Antibody Fv design against a Lactobacillaceae cupin domain-containing protein

The starting design was an antibody Fv modelled on a cupin domain-containing protein from Lactobacillaceae. All structures and binding effects here came from computation, not from experiment.

Target: MRLDLKNLINYHDEQISSRFLSDKIGTSAPLTLYAFAANETISNEVSQLQKVFMVLEGQLQVSYATTEREEIATAGELIIVPANEAHNLKALTPCKYFQLELPSNN

Starting Fv: VH: EVQLVQSGAEVKKPGESLRISCKGSGYKFNYYEIEWVRQMPGKGLEWMGDIDVQIDKATYSPSFQGHVTISADKSISTAYLQWSSLKASDTAMYYCARSDGRSYLIMVYWGQGTLVTVSS VL: DIVMTQTPLSLPVTPGEPASISCKSSQSLQPHFGNKIPLTWYLQKPGQSPQLLIYWASTRASGVPDRFSGSGSGTDFTLKISRVEAEDVGVYYCQNSYYGRKTFGQGTKLEIK

Backbone model:
């Protein structure tokens, strides 16, 4: 099975779009596609699982509430957020990415 | 204008096969899931499953797994619900609905329904 | 699977009076992302297909009058109509969505008495 991930999700004006893929493709880890309109945000996210953000297009900012640091990724780049680390997401441009949630090895 | 138009009412006998259809128009058919919902006479709504047209994968409620087949033909923008052997308990109204393209969790547009009557 | 339980199942109301419908889930409904709880309300008017009313527990769908409001979190959700009108008759359903699976409540039939 080959998937064109950028074509599996569409932008909506001033909104965030999401598509849960794991059950469709038979993967065990939660895999979700996102498309953010420019300047859309998700605040105060935390997971007991490690999150991996793989940017497909545009610019995604991830910031960390406790450390005041931020990271920006573009197409082909990946950001890893450790389990239990509170974070915020912002699309600096219209942005598509996929998110995996994985058990941490330690 | 997003529209879902379903095939007409059916009167069948137990043991017969049946395929009902749901034709989508006014949007890019491949980009959305089509949901199927059963409503037995005088009863509430029951989610049966969906077809992800773009991936060509059906998902089923446990109650309907192995009892029905959900499919689509994207060349004619049509989704299908199919029984290989109908039972009297399959007598119901069947709706198709298009999922919301923002989250795929919400059924925004609904077909007019197809009444299926299965009598011995 | 998550079970959605609605109360009351039948709700006779005098026009102009408020109405309230409860929907309880067998498990806490976690936000999909941010504060977006995957709890949806539909209305099925007599002889019609269902129509979207409220999504994300509290967001009104386009064209829905502001006399309709949704609230709740965790296991307890409420749909309120501040002043019932004759056009509001029908059956109201709550629905959860979780990892692609959808479950409806039993429905609440709203009638004018």
């Amino acid at each position: 099975m080959r998937l064109d991930l950028k074509n599996l999700i569409n932008y909506h004006d001033e909104q965030i779009s999401s598509r849960f893929l794991s059950d469709k493709i038979g993967t065990s880890a939660p895999l979700t596609l996102y498309a953010f309109a420019a300047n859309e945000t998700i605040s105060n996210e935390v997971s007991q699982l490690q999150k991996v953000f793989m940017v497909l297009e545009g610019q995604l900012q991830v910031s960390y509430a406790t450390t005041e640091r931020e990271e920006i990724a573009t197409a082909g780049e990946l950001i890893i957020v450790p389990a239990n680390e509170a974070h915020n997401l912002k699309a600096l441009t219209p942005c598509k990415y996929f998110q995996l949630e994985l058990p941490s090895n330690n | 204008e997003v529209q879902l138009v379903q095939s007409g009412a059916e009167v069948k006998k137990p043991g017969e096969s049946l395929r009902i259809s749901c034709k989508g128009s006014g949007y890019k058919f491949n980009y959305y899931e089509i949901e199927w919902v059963r409503q037995m006479p005088g009863k509430g709504l029951e989610w049966m499953g969906d077809i992800d047209v773009q991936i060509d994968k059906a998902t089923y409620s446990p109650s309907f797994q192995g009892h029905v087949t959900i499919s689509a033909d994207k060349s004619i923008s049509t989704a299908y619900l199919q029984w290989s052997s109908l039972k009297a308990s399959d007598t119901a109204m069947y709706y198709c609905a298009r999922s919301d393209g923002r989250s795929y969790l919400i059924m925004v547009y609904w077909g007019q329904g197809t009444l299926v009557t299965v009598s011995s | 699977d998550i079970v959605m339980t609605q109360t009351p199942l039948s709700l006779p109301v005098t026009p102009g009076e408020p109405a309230s419908i409860s929907c309880k889930s067998s498990q806490s409904l976690q936000p999909h992302f941010g504060n977006k709880i995957p709890l949806t309300w539909y209305l099925q008017k007599p002889g019609q297909s269902p129509q979207l009313l409220i999504y994300w527990a509290s967001t009104r769908a386009s064209g829905v009058p502001d006399r309709f409001s949704g609230s709740g979190s965790g296991t307890d959700f409420t749909l309120k109509i501040s002043r019932v009108e004759a056009e509001d008759v029908g059956v109201y359903y709550c629905q959860n969505s979780y990892y692609g699976r959808k479950t409806f409540g039993q429905g609440t039939k709203l009638e004018i008495k």

Numbering is sequential along each chain. Heavy-chain E33, D50 and D52 formed salt bridges with target K24 or R19, and heavy-chain I55 lay against target M1, L3, L8 and K24. CDR-H3 ran past target H12 to R19, while the light chain reached target I16, S18, F20, Y34, I42 and E45. Each mutant was made from, and compared with, the best design so far, called the incumbent.

The first mutant combined heavy-chain K57R/G101E with light-chain F33Y. K57 had rested on target M1, G101 had grazed target H12 and S17, and F33 had packed against target I16, Y34 and I42. The predicted effect on binding was positive, and this mutant became the incumbent. R57 additionally reached target K24, and Y33 shifted to target F20. Heavy-chain E101 lay against target H12 and S17 and hydrogen-bonded to the backbone of N10 and S18. Filling the space beside a glycine may have helped, though no replacement was tested alone.

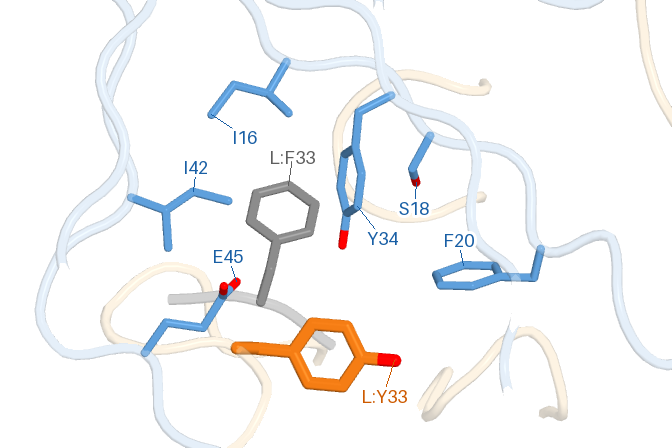
Light-chain F33Y near target I16, F20, Y34 and I42, with the old side chain gray, the new one orange and target residues blue. Dashes in these pictures mark polar contacts in a single prediction; only those that persist from model to model count as bonds in the text.

Heavy-chain I55F/R102S altered the residues covering target M1, L3 and L8 (I55) and H12 and Q15 (R102). Of the two designs, the incumbent was by far the better predicted binder. The mutant could not be placed reliably on the target. A rigid ring may have crowded the hydrophobic patch, or serine may have left H12 uncovered.

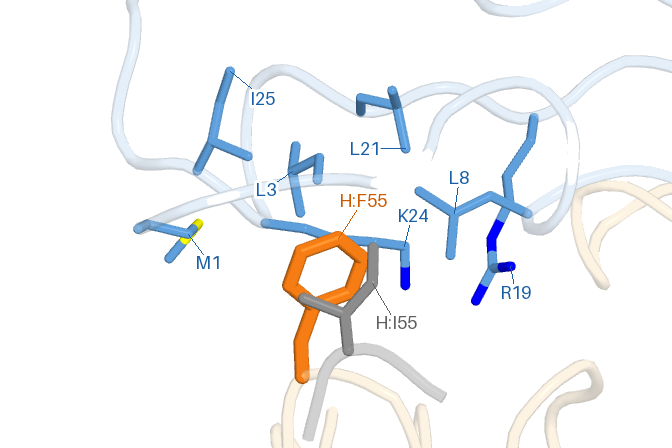
Heavy-chain I55F beside target M1, L3, L8 and K24.

Heavy-chain D52R/R57P changed CDR-H2, where D52 had paired with target R19 and both residues had touched target K24, with R57 also on M1. Predicted binding deteriorated sharply, and no dependable pose emerged. Arginine facing two basic residues would probably be repelled, and proline may have distorted the loop.

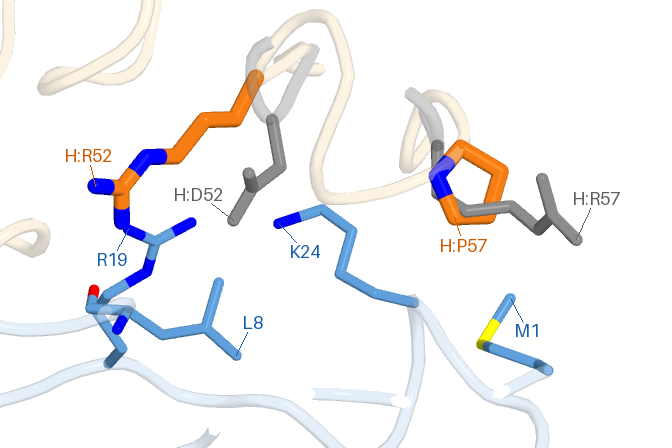
Heavy-chain D52R/R57P, laid onto the earlier design's pose, near target M1, R19 and K24.

In heavy-chain R102I/Y104F, the original arginine had lain on target H12 and Q15, and the tyrosine on target S18, F20 and Y34. The computed effect on binding was favorable, making this the new incumbent. I102 kept the packing and added a backbone-to-backbone hydrogen bond with target S18, while F104 settled on target R19. Less polar side chains may have been easier to bury along this strand, but the credit belonged to the pair.

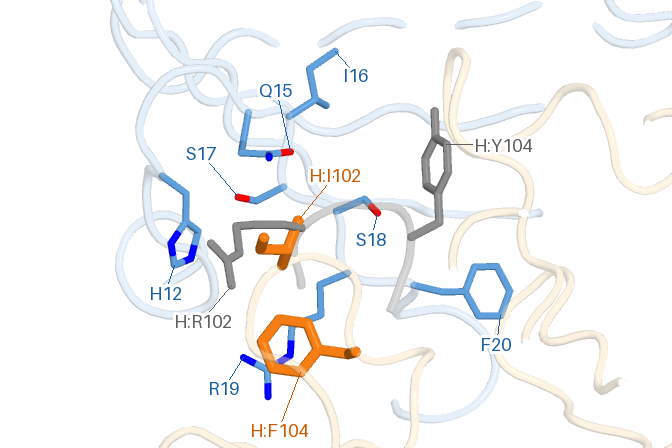
Heavy-chain R102I/Y104F along target H12, Q15, S18, R19 and F20.

Heavy-chain S103K/F104S came with light-chain Y99W. S103 had brushed target S18, F104 had covered target R19, and Y99 had packed on target F20 and P30 while hydrogen-bonding to target E101. The incumbent was the better binder in the prediction. K103 found no stable partner, S104 met target S18 and F20, and W99 kept the packing without the hydrogen bond. Losing the ring over R19 was one plausible cost.

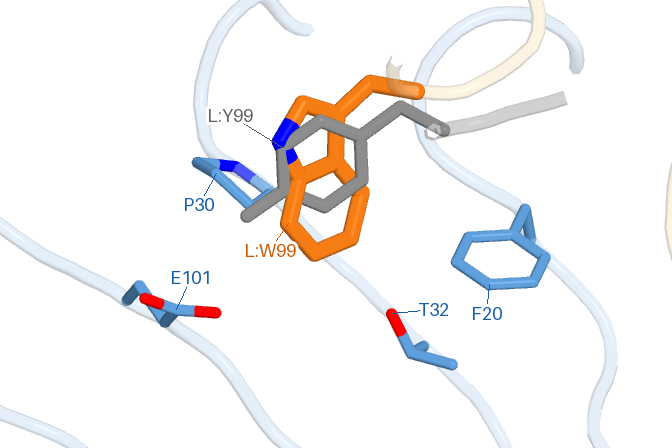
Light-chain Y99W near target F20, P30 and E101.

Light-chain Y99N changed that same tyrosine, with its contacts to target F20, P30 and E101, on its own. Modelled binding held steady, and the incumbent stayed. Asparagine retained only F20, suggesting that the ring and its hydrogen bond contributed little net benefit.

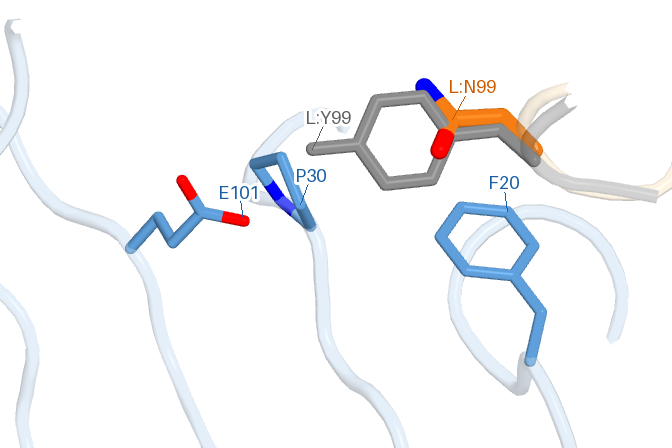
Light-chain Y99N beside target F20, P30 and E101.

Heavy-chain I55D was paired with light-chain G34R. I55 had sat on target L3 and L8, and G34 had skimmed target I42 and E45. The expected effect on binding was negative. R34 gained a salt bridge to target E40 and contacts with I16 and T41, but D55 hardly engaged the leucines, and heavy-chain Q54 lost its hydrogen bonds to target N7 and R19. Placing a charge on a hydrophobic patch probably outweighed the gains.

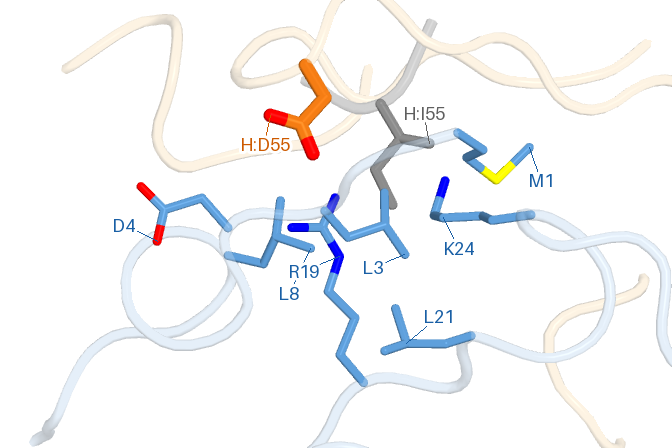
Heavy-chain I55D near target L3, D4 and L8.

Heavy-chain I102V accompanied light-chain W56F. I102 had contacted target H12, Q15 and the S18 backbone, whereas W56 had only grazed target Q15. Neither design was clearly the better predicted binder, so the incumbent remained. V102 gave up Q15 but kept H12 and S18, and F56 had no lasting contact. A smaller branched side chain apparently sufficed at heavy-chain 102.

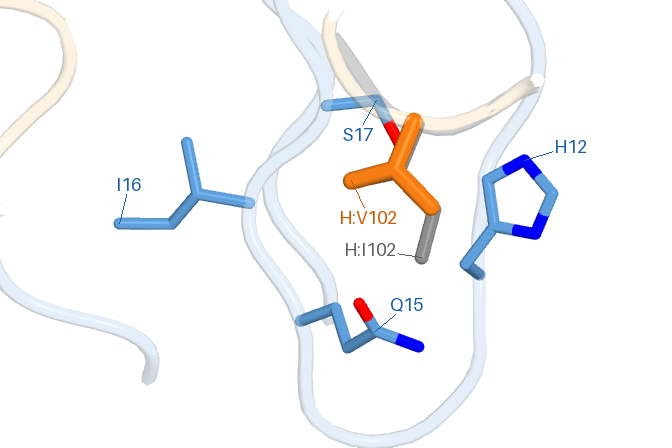
Heavy-chain I102V beside target H12, Q15, I16 and S17.

Heavy-chain T59D/E101L replaced a threonine resting on target D23 and a glutamate that packed on target H12 and hydrogen-bonded to it through the backbone. Computed binding fell steeply, with no trustworthy pose. Repulsion between D59 and target D23 was a likely cause, although leucine may also have suited the polar site poorly.

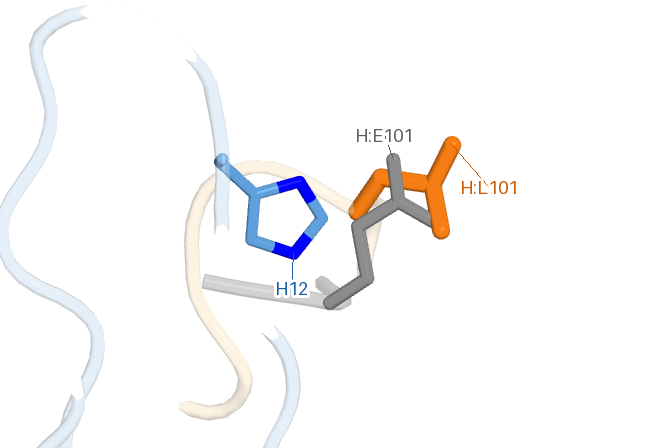
Heavy-chain E101L, laid onto the earlier design's pose, next to target H12.

Light-chain G34Y put a ring where glycine had skimmed target I42 and E45. The predicted effect on binding was neutral, and it was not kept. Tyrosine only brushed target I42, S43 and E45, suggesting an edge position with room to spare.

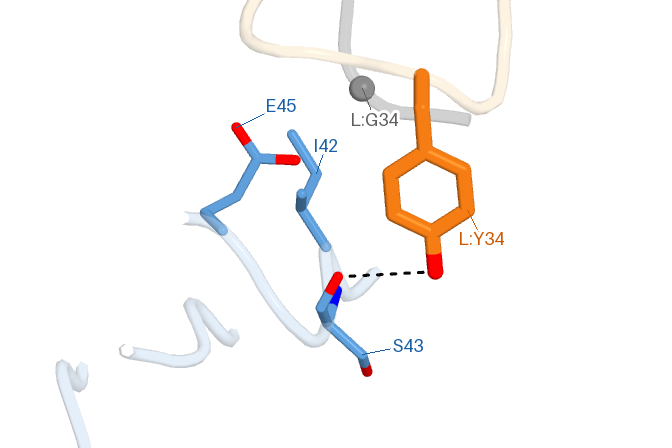
Light-chain G34Y, with the old binder laid onto the new pose, near target I42, S43 and E45.

Heavy-chain R57P was combined with light-chain Y33R/R101Q. R57 had lain on target M1 and K24, Y33 had by now only slight contact with target S18 and Y34, and R101 had formed a salt bridge with target D23. The incumbent was much the stronger modelled binder. R33 packed on target Y34, but P57 scarcely reached M1 and Q101 left D23 unpaired. Either loss could have mattered.

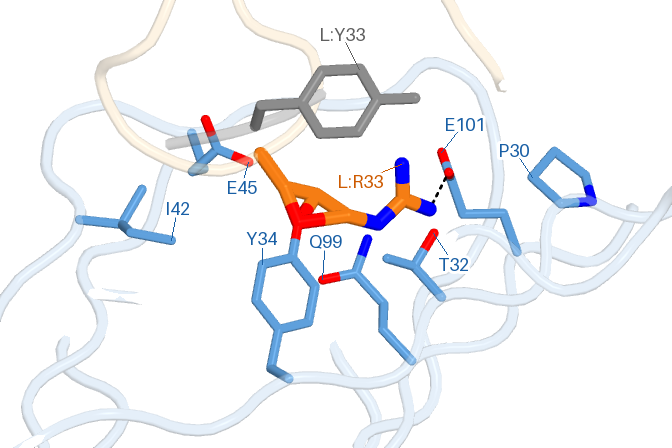
Light-chain Y33R near target P30, T32, Y34 and I42.

Light-chain Q30G removed a CDR-L1 side chain that had no consistent contact with the target. Predicted binding improved, and the mutant became the incumbent. Glycine made no steady contact either, so the contacts did not explain the gain. It may have let the loop adopt a more comfortable backbone shape.

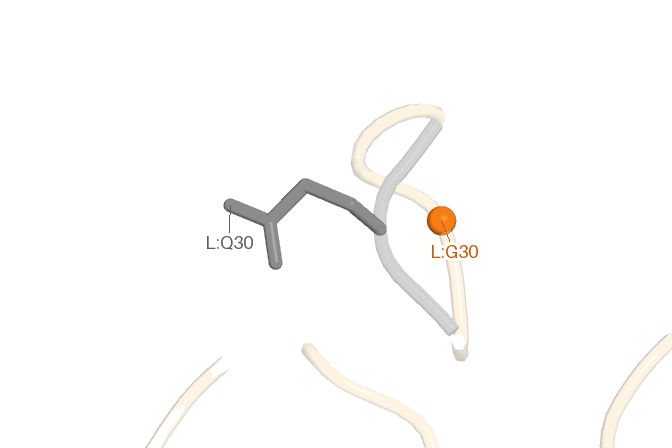
Light-chain Q30G, with no target residue close enough to be drawn.

Light-chain K36E/R101Y changed a lysine hydrogen-bonded to target Q15 and the I16 backbone, and the arginine paired with target D23. The computed effect on binding was strongly negative. E36 only grazed target I16 and S18, and light-chain N35 lost its hydrogen bond to the target T41 backbone. Y101 still hydrogen-bonded to D23, but without a complementary charge. Glutamate cannot donate hydrogen bonds as lysine does, which probably loosened CDR-L1.

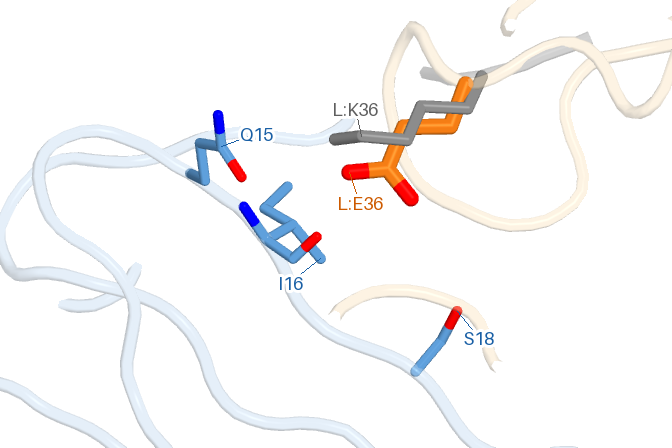
Light-chain K36E beside target Q15, I16 and S18.

Heavy-chain T59H/I102R came with light-chain Y99R. T59 had touched target D23, I102 had met target H12, Q15 and S18, and Y99 had met target F20, P30 and E101. The better predicted binder, by a wide margin, was the incumbent. H59 hydrogen-bonded to target D23 and R99 formed a salt bridge with target E101, but R102 lacked the S18 backbone bond. Heavy-chain F104 also left target R19, and light-chain N35 and K36 lost their bonds to target T41 and Q15. The new polar pairs seemingly could not offset these losses.

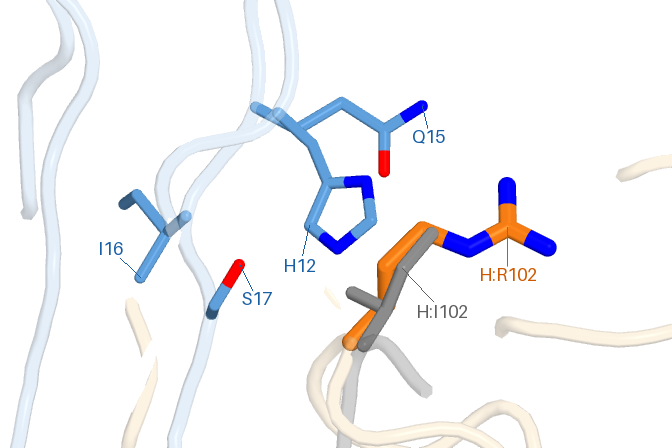
Heavy-chain I102R near target H12, Q15, I16 and S17.

Heavy-chain I102H changed only the isoleucine lying on target H12 and Q15 and bonded to the S18 backbone. Expected binding deteriorated greatly. Histidine kept those contacts and added a hydrogen bond to target Q15, while light-chain K36 lost its own bond to Q15 and light-chain N35 lost target T41. A larger polar residue here may have competed with CDR-L1, consistent with the arginine mutants.

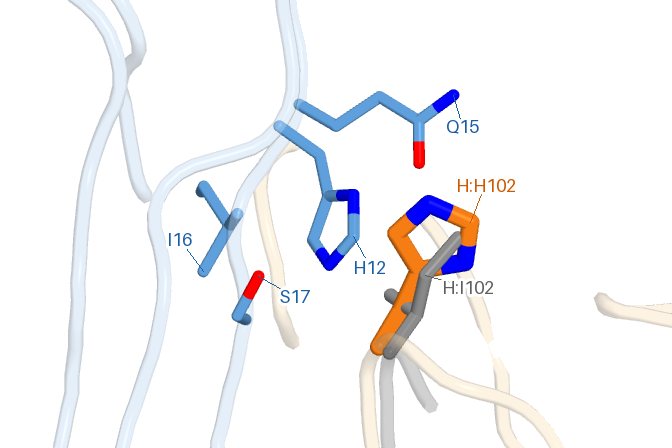
Heavy-chain I102H against target H12, Q15, I16 and S17.

Light-chain Y99F removed the hydroxyl from the tyrosine that packed on target F20 and P30 and hydrogen-bonded to target E101. The modelled effect on binding was neutral, leaving the incumbent in place. The ring kept its packing, and the E101 bond again appeared dispensable. Light-chain K36 also lost its bond to target Q15, so that loss alone probably did not explain the earlier declines.

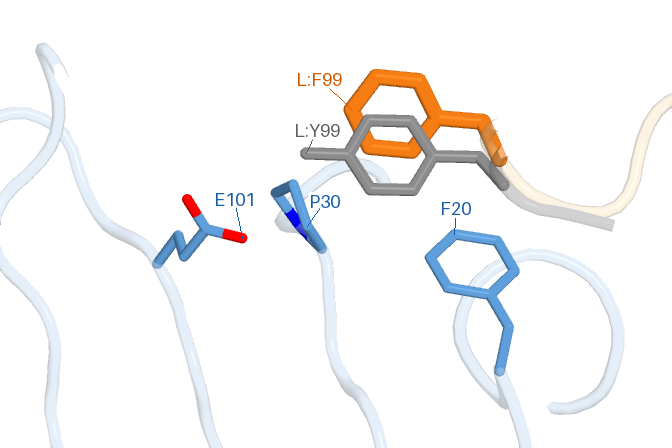
Light-chain Y99F near target F20, P30 and E101.

The best design overall carried heavy-chain K57R/G101E/R102I/Y104F and light-chain Q30G/F33Y. It had a confidently modelled interface and was predicted to bind far better than the start.

Final Fv: VH: EVQLVQSGAEVKKPGESLRISCKGSGYKFNYYEIEWVRQMPGKGLEWMGDIDVQIDRATYSPSFQGHVTISADKSISTAYLQWSSLKASDTAMYYCARSDEISFLIMVYWGQGTLVTVSS VL: DIVMTQTPLSLPVTPGEPASISCKSSQSLGPHYGNKIPLTWYLQKPGQSPQLLIYWASTRASGVPDRFSGSGSGTDFTLKISRVEAEDVGVYYCQNSYYGRKTFGQGTKLEIK

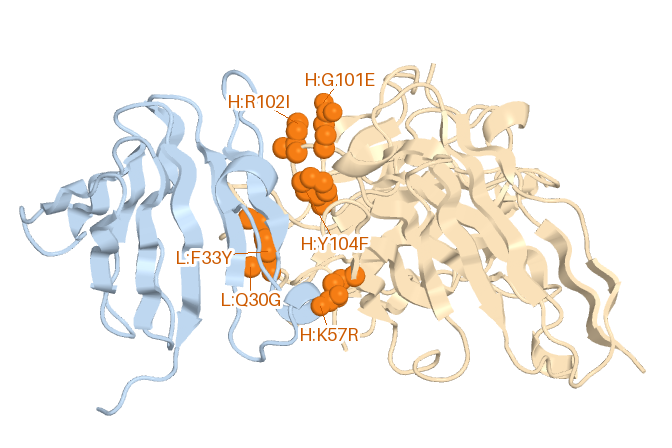
The final complex, with the target pale blue, the Fv pale orange and side chains differing from the start as orange spheres.

The predictions favored acidic heavy-chain E33 and D52 facing target K24 and R19, with isoleucine at heavy-chain 55 on target L3 and L8 and arginine at heavy-chain 57 over target M1 and K24. In CDR-H3, they favored glutamate at 101 beside target H12, isoleucine or valine at 102 with its backbone bonded to target S18, and phenylalanine at 104 on target R19. On the light chain, they favored glycine at 30, K36 by target Q15 and I16, and R101 opposite target D23. Light-chain 34 tolerated tyrosine, and light-chain 99 tolerated asparagine or phenylalanine.

The clearest thing to avoid was histidine at heavy-chain 102. Evidence from combined replacements also argued against like charges facing target R19, K24 or D23, aspartate or phenylalanine at heavy-chain 55, proline at heavy-chain 57, and glutamate at light-chain 36.